# Minibinder edits against the acetolactate synthase small subunit

The binder covered a surface of the acetolactate synthase small subunit formed mainly by helices, with a strand and loop edge to one side. Acidic and basic side chains lay there among hydrophobic ones. The starting design, an 82-residue minibinder, met this surface with two helices.

Target sequence: MRHVISLLIENESGALSRVSGLFSARGYNIESLTVAPTEDASMSRMTIVTSGSDDIIEQITKQLNKLVEVIKVVDISESAHIERELMITKVRATGKDRDEMKRMADIFRARVIDVTDTSYVIELTGNQSKLDAFIDAIEPALILEIVRSGVCGIGRGDRILKV

Starting binder: NELEEKYKELEKQAKELWDSYEEKLEKNNLKFDKDGSKKSLEFTEKLSKKFRREMRKLIKKLRKVLKEIDEEEEEEEEEEDQ

All structures were modeled, and every binding outcome is a prediction drawn from those models, not a measurement. Each step edited the parent, meaning the best design up to that point.

## 1. L41K

L41K, in the binder's second helix, raised predicted affinity and was kept. Leucine had rested against target M1 and S77. Lysine preserved those contacts and added a salt bridge to target E78, suggesting that this site suited a long chain with a positive tip.

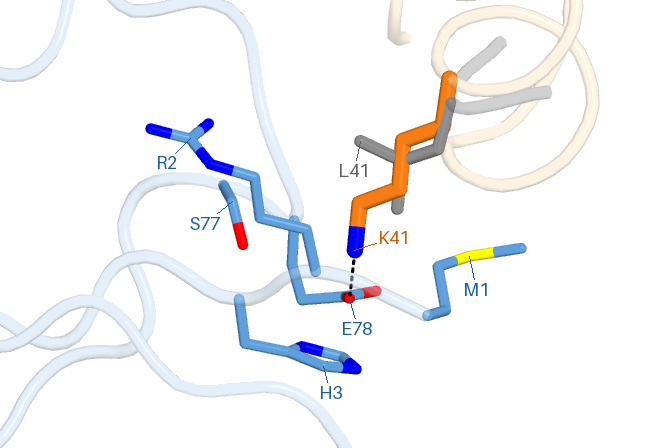
L41K beside target M1, S77 and E78, with the old side chain gray, the new one orange and target residues blue. Throughout, dashed lines are the polar contacts of just the one model drawn; the discussion ignores those that don't recur across predictions.

## 2. K15W

With K15W in the first helix, predicted binding was essentially unchanged, and the parent stayed. Tryptophan gave up lysine's salt bridge to target D106 but hydrogen-bonded to the backbone of D106 and I107. It also removed a positive charge beside target R109, so gains and losses may have canceled.

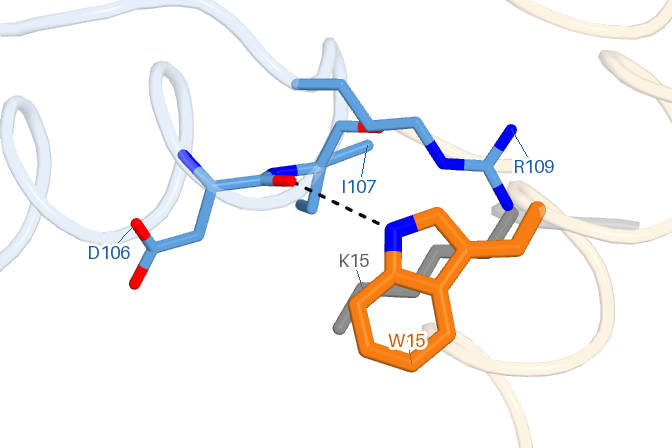
K15W with target D106, I107 and R109.

## 3. F51Y

F51Y, in the second helix, was computed to be unfavorable and was dropped. Phenylalanine had touched target S129, K130 and A133, whereas tyrosine reached only A133. Binder Y21 and E22 also lost hold of target K130, as though the added hydroxyl had unsettled this parent's local fit.

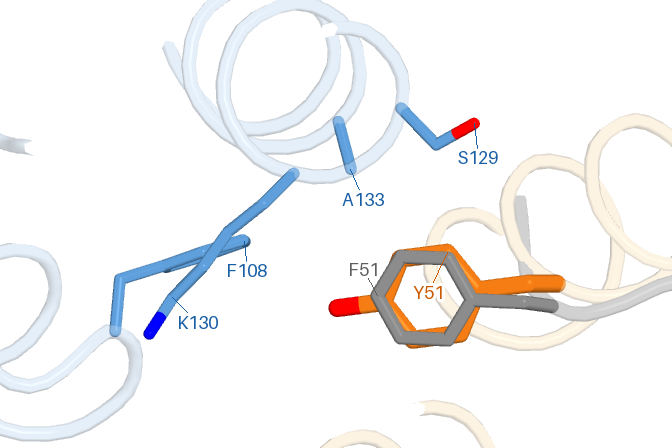
F51Y among target F108, S129, K130 and A133.

## 4. M55G

After M55G, predicted affinity fell sharply, and the edit was discarded. Methionine had lain against target F108; with glycine, the model could not place the binder reliably. Removing a hydrophobic contact and putting a flexible residue within the second helix could both have contributed.

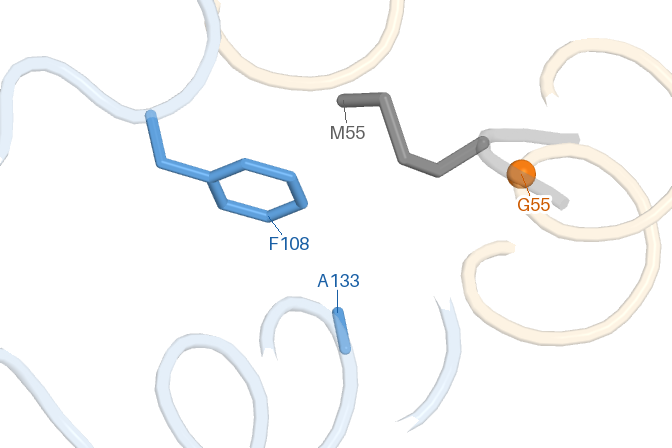
M55G near target F108 and A133.

## 5. W18Q

Predicted binding was stronger with W18Q, which entered the parent. Tryptophan had reached from the first helix to target F108, L124 and K130. Glutamine retained only F108 of these but hydrogen-bonded to the backbone of target I107. Here that polar bond may have been worth more than the ring's wider coverage.

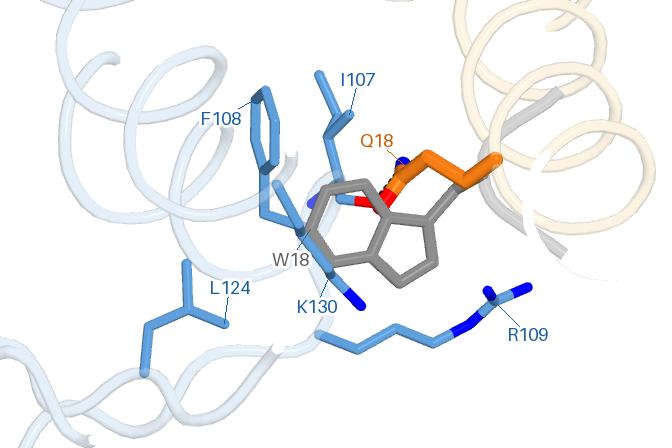
W18Q with target I107, F108, R109, L124 and K130.

## 6. F32R and R52M

Together, F32R and R52M were computed to be favorable, and both were carried forward. At the end of the first helix, R32 replaced phenylalanine's nonpolar contacts with target S77 and A80 by hydrogen bonds to their backbone. In the second helix, M52 surrendered arginine's salt bridges to target D132 and D136 and settled against D132 and A133. Neither edit was tested alone, so the credit could not be divided.

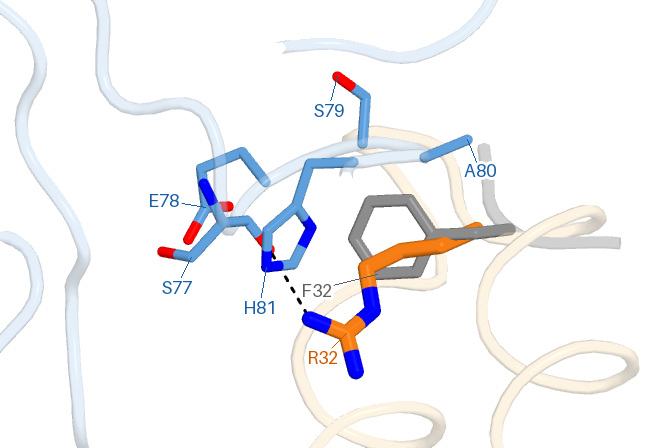
F32R along target S77, E78, S79, A80 and H81.

## 7. M52W and E73Y

The pair M52W and E73Y lowered predicted affinity and was set aside. W52 touched target D136 instead of D132 and A133. Farther along the second helix, Y73 found no lasting partner, whereas glutamate had formed a salt bridge with target K96. Either a poorly fitting ring or the lost charge pair could explain the decline.

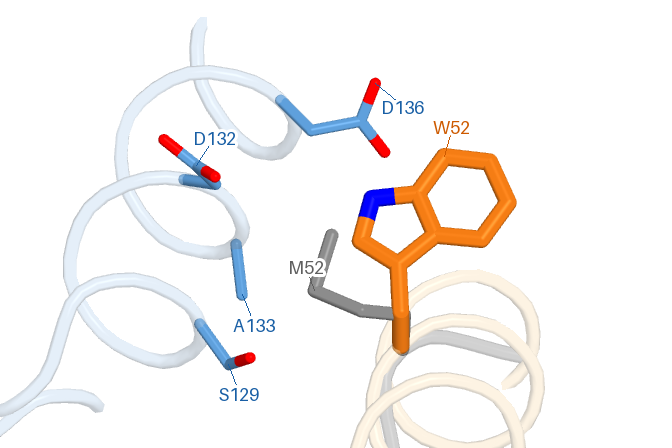
M52W beside target S129, D132, A133 and D136.

## 8. K15R and E42K

K15R with E42K left predicted binding about level, so neither was retained. R15 hydrogen-bonded to the backbone of target D106 but brought its charge close to target R109. K42, in the second helix, leaned on target M1, which glutamate had only grazed. Meanwhile, binder R32 lost its contacts with target E78 and A80, perhaps offsetting the gains.

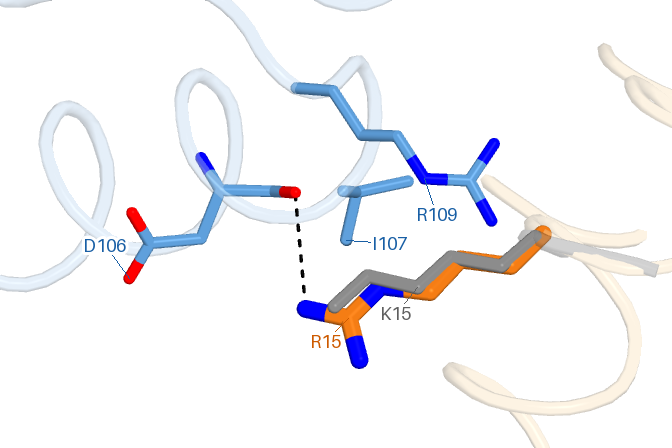
K15R near target D106, I107 and R109.

## 9. F51L

Predicted binding became much weaker with F51L, which was rejected. Phenylalanine had covered target S129 and A133, but leucine made no consistent contact with the target. Hydrophobicity alone therefore seemed insufficient, and the reach and flat face of a ring probably mattered.

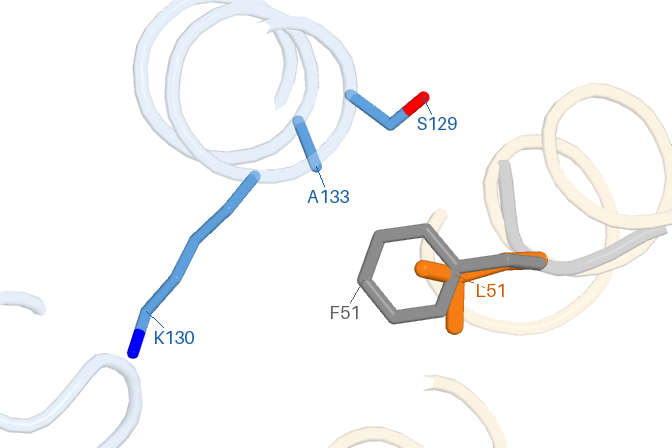
F51L facing target S129, K130 and A133.

## 10. Y21L and L66Q

Y21L and L66Q made little difference to predicted affinity, and the parent stood. In the first helix, L21 only brushed target N127 and S129, where tyrosine had rested on S129. In the second, Q66 kept leucine's contact with target R103 and added a hydrogen bond to it, possibly balancing the looser fit at position 21.

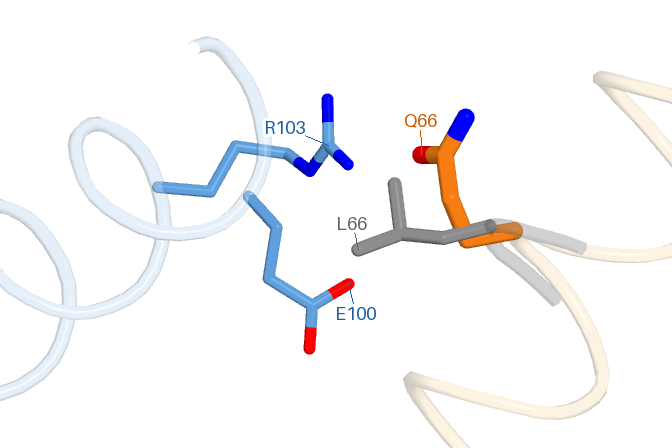
L66Q with target E100 and R103.

## 11. K15W and D70W

Predicted affinity rose when K15W was combined with D70W, and both joined the parent. W15 again hydrogen-bonded to the backbone of target D106 and I107. In the second helix, W70 exchanged aspartate's salt bridge to target K96 for contact with K96 and E100 and a hydrogen bond to D99. An indole can both lie against long charged side chains and donate such a bond. The neutral result of step 2 pointed toward D70W, but that parent differed and D70W was never isolated.

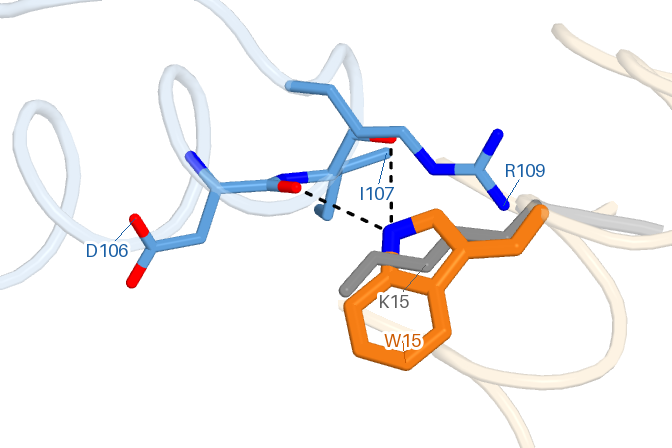
K15W against target D106, I107 and R109.

## 12. E26Q and S48D

E26Q plus S48D was computed to be roughly neutral and was not adopted. In the first helix, Q26 still touched target R156 but lacked glutamate's salt bridge. In the second, D48 hydrogen-bonded to target S129 as serine had, with some added contact. The bridge to R156 thus appeared dispensable, at least in this combination.

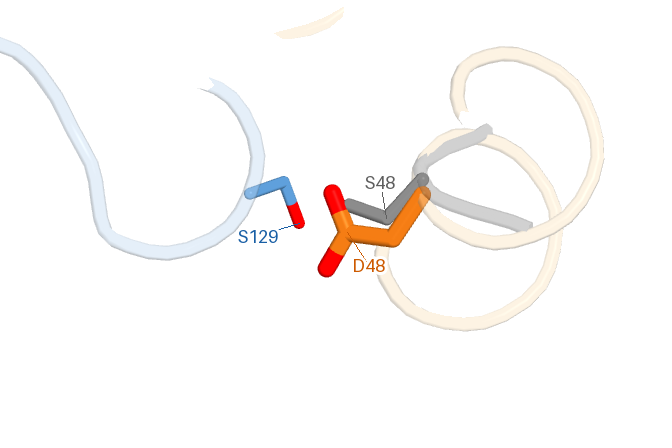
S48D next to target S129.

## 13. F51Y and R63K

With F51Y and R63K, predicted binding held steady, and the parent was unchanged. Unlike in step 3, tyrosine preserved the contacts with target S129 and A133, so its cost seemed to depend on context. K63, in the second helix, kept arginine's hydrogen bond to the backbone of target A137 but lost the salt bridge to E100.

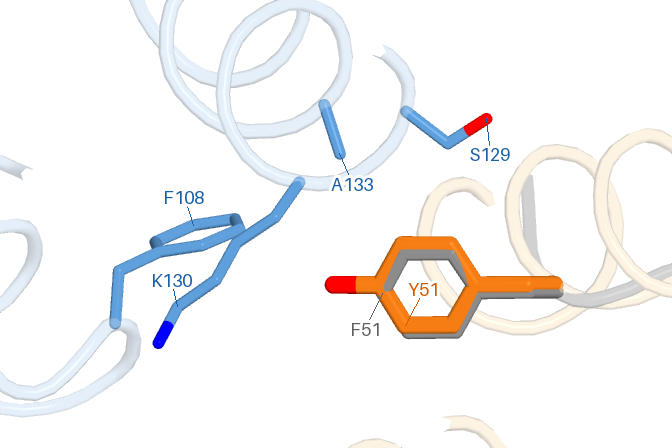
The F51Y edit with target F108, S129, K130 and A133.

## 14. L25I and M55G

Combining L25I and M55G was computed to be strongly unfavorable, and both were dropped. In the first helix, leucine had only skimmed target N127, and isoleucine made no stable target contact. G55 lost methionine's contact with target F108. Given step 4, glycine was the likelier cause.

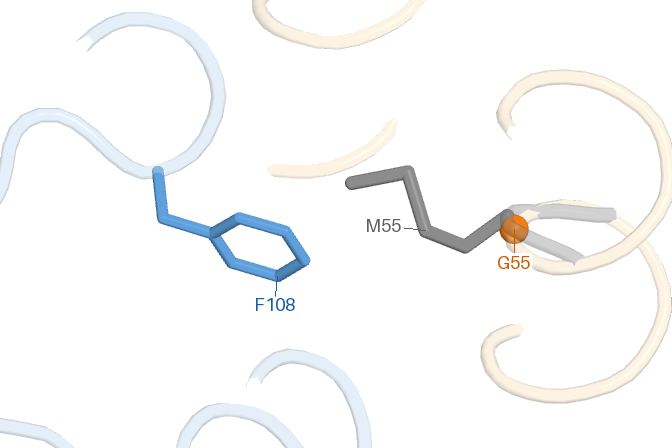
M55G opposite target F108.

## 15. W15H and Q18L

W15H and Q18L produced no clear shift in predicted affinity and were not kept. Histidine reproduced tryptophan's hydrogen bonds to the backbone of target D106 and I107, suggesting that a smaller ring could serve. L18 lost glutamine's bond to target I107 but stayed against F108 and reached K130, a seemingly even trade.

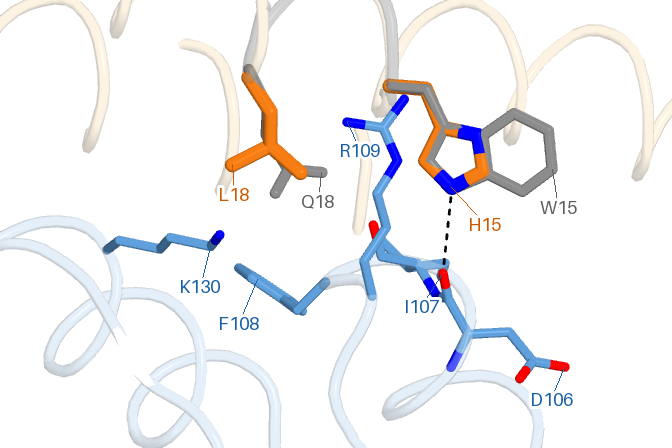
W15H and Q18L with target D106, I107, F108, R109 and K130.

## 16. M52H

Predicted binding was about the same with M52H, so methionine remained. Histidine kept the contacts with target D132 and A133, lost D136 and gained a hydrogen bond to the backbone of S129. The site appeared to accept a medium-sized side chain, polar or not.

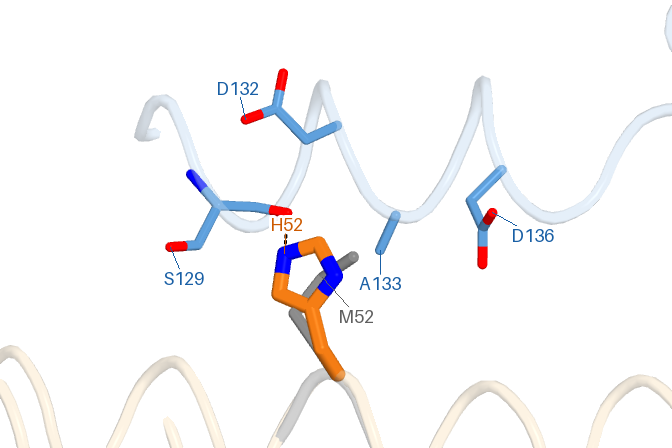
M52H among target S129, D132, A133 and D136.

## 17. E11I and L30G

E11I and L30G, both in the first helix, cut predicted affinity steeply and were discarded. I11 removed a negative charge near target D106 and touched D106 and I107. G30 lost leucine's contact with target R156 and formed a backbone hydrogen bond with A80, while binder N29 lost its contacts with A80 and the H81 backbone. Glycine may have disturbed the helix end, though the edits were not separated.

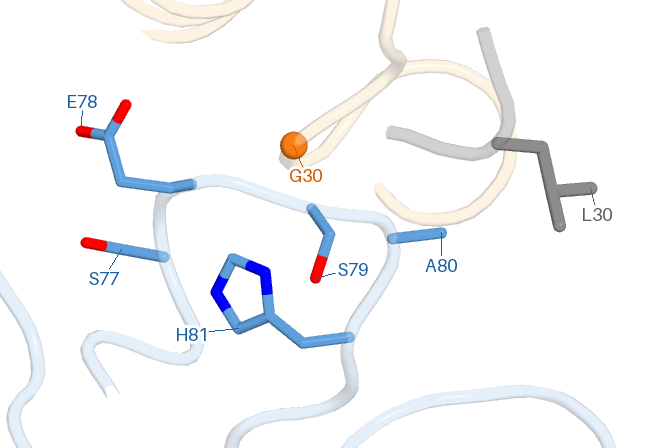
L30G near target S77 through H81, with the old binder overlaid on the new pose.

## 18. N29H and F51L

N29H with F51L gave far weaker predicted binding, and the parent was retained. At the end of the first helix, H29 still bonded to the backbone of target H81 but lost asparagine's hydrogen bonds to the H81 and R156 side chains. L51 touched target S129 but not A133. F51L alone had been very costly in step 9, leaving the effect of N29H uncertain.

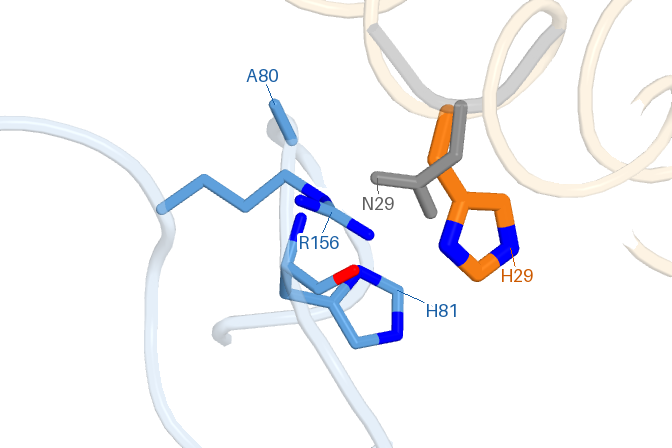
N29H with target A80, H81 and R156.

## What the predictions favored

The best design came from step 11 and carried K15W, W18Q, F32R, L41K, R52M and D70W. Its predicted binding was much stronger than the starting design's, and its interface was modeled with confidence.

Final binder: NELEEKYKELEKQAWELQDSYEEKLEKNNLKRDKDGSKKSKEFTEKLSKKFMREMRKLIKKLRKVLKEIWEEEEEEEEEEDQ

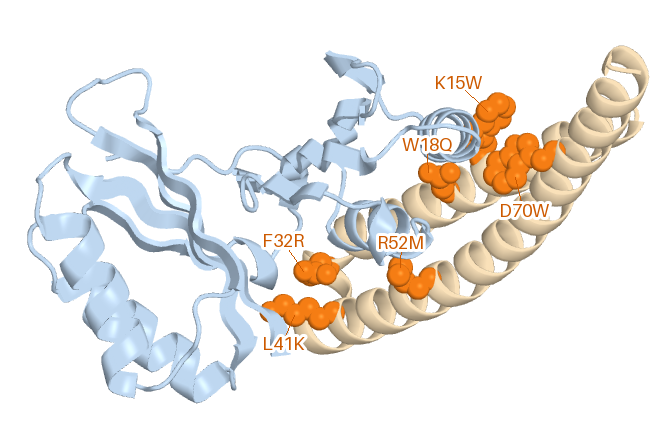
The final complex, with the target pale blue, the binder pale orange and side chains that differ from the start as orange spheres.

At the center, the predictions favored phenylalanine at binder position 51, over target S129 and A133, and methionine at 55, against target F108. Binder I59 and L62 extended this hydrophobic patch toward target I107 but were never varied.

Around it, the preferred designs offered hydrogen-bond donors to the target's backbone: W15 and Q18 near target D106 and I107, and R32 at target S77. Lysine suited binder position 41, beside acidic target E78. Methionine or histidine served at 52, and tryptophan at 70 belonged to a favorable pair of edits. Added salt bridges were not a general recipe, since some were given up as predicted affinity rose.

The predictions argued most clearly against glycine at binder position 55 and leucine at 51, while tyrosine at 51 was at best neutral. They also disfavored E11I with L30G and M52W with E73Y, without showing which edit in each pair was responsible.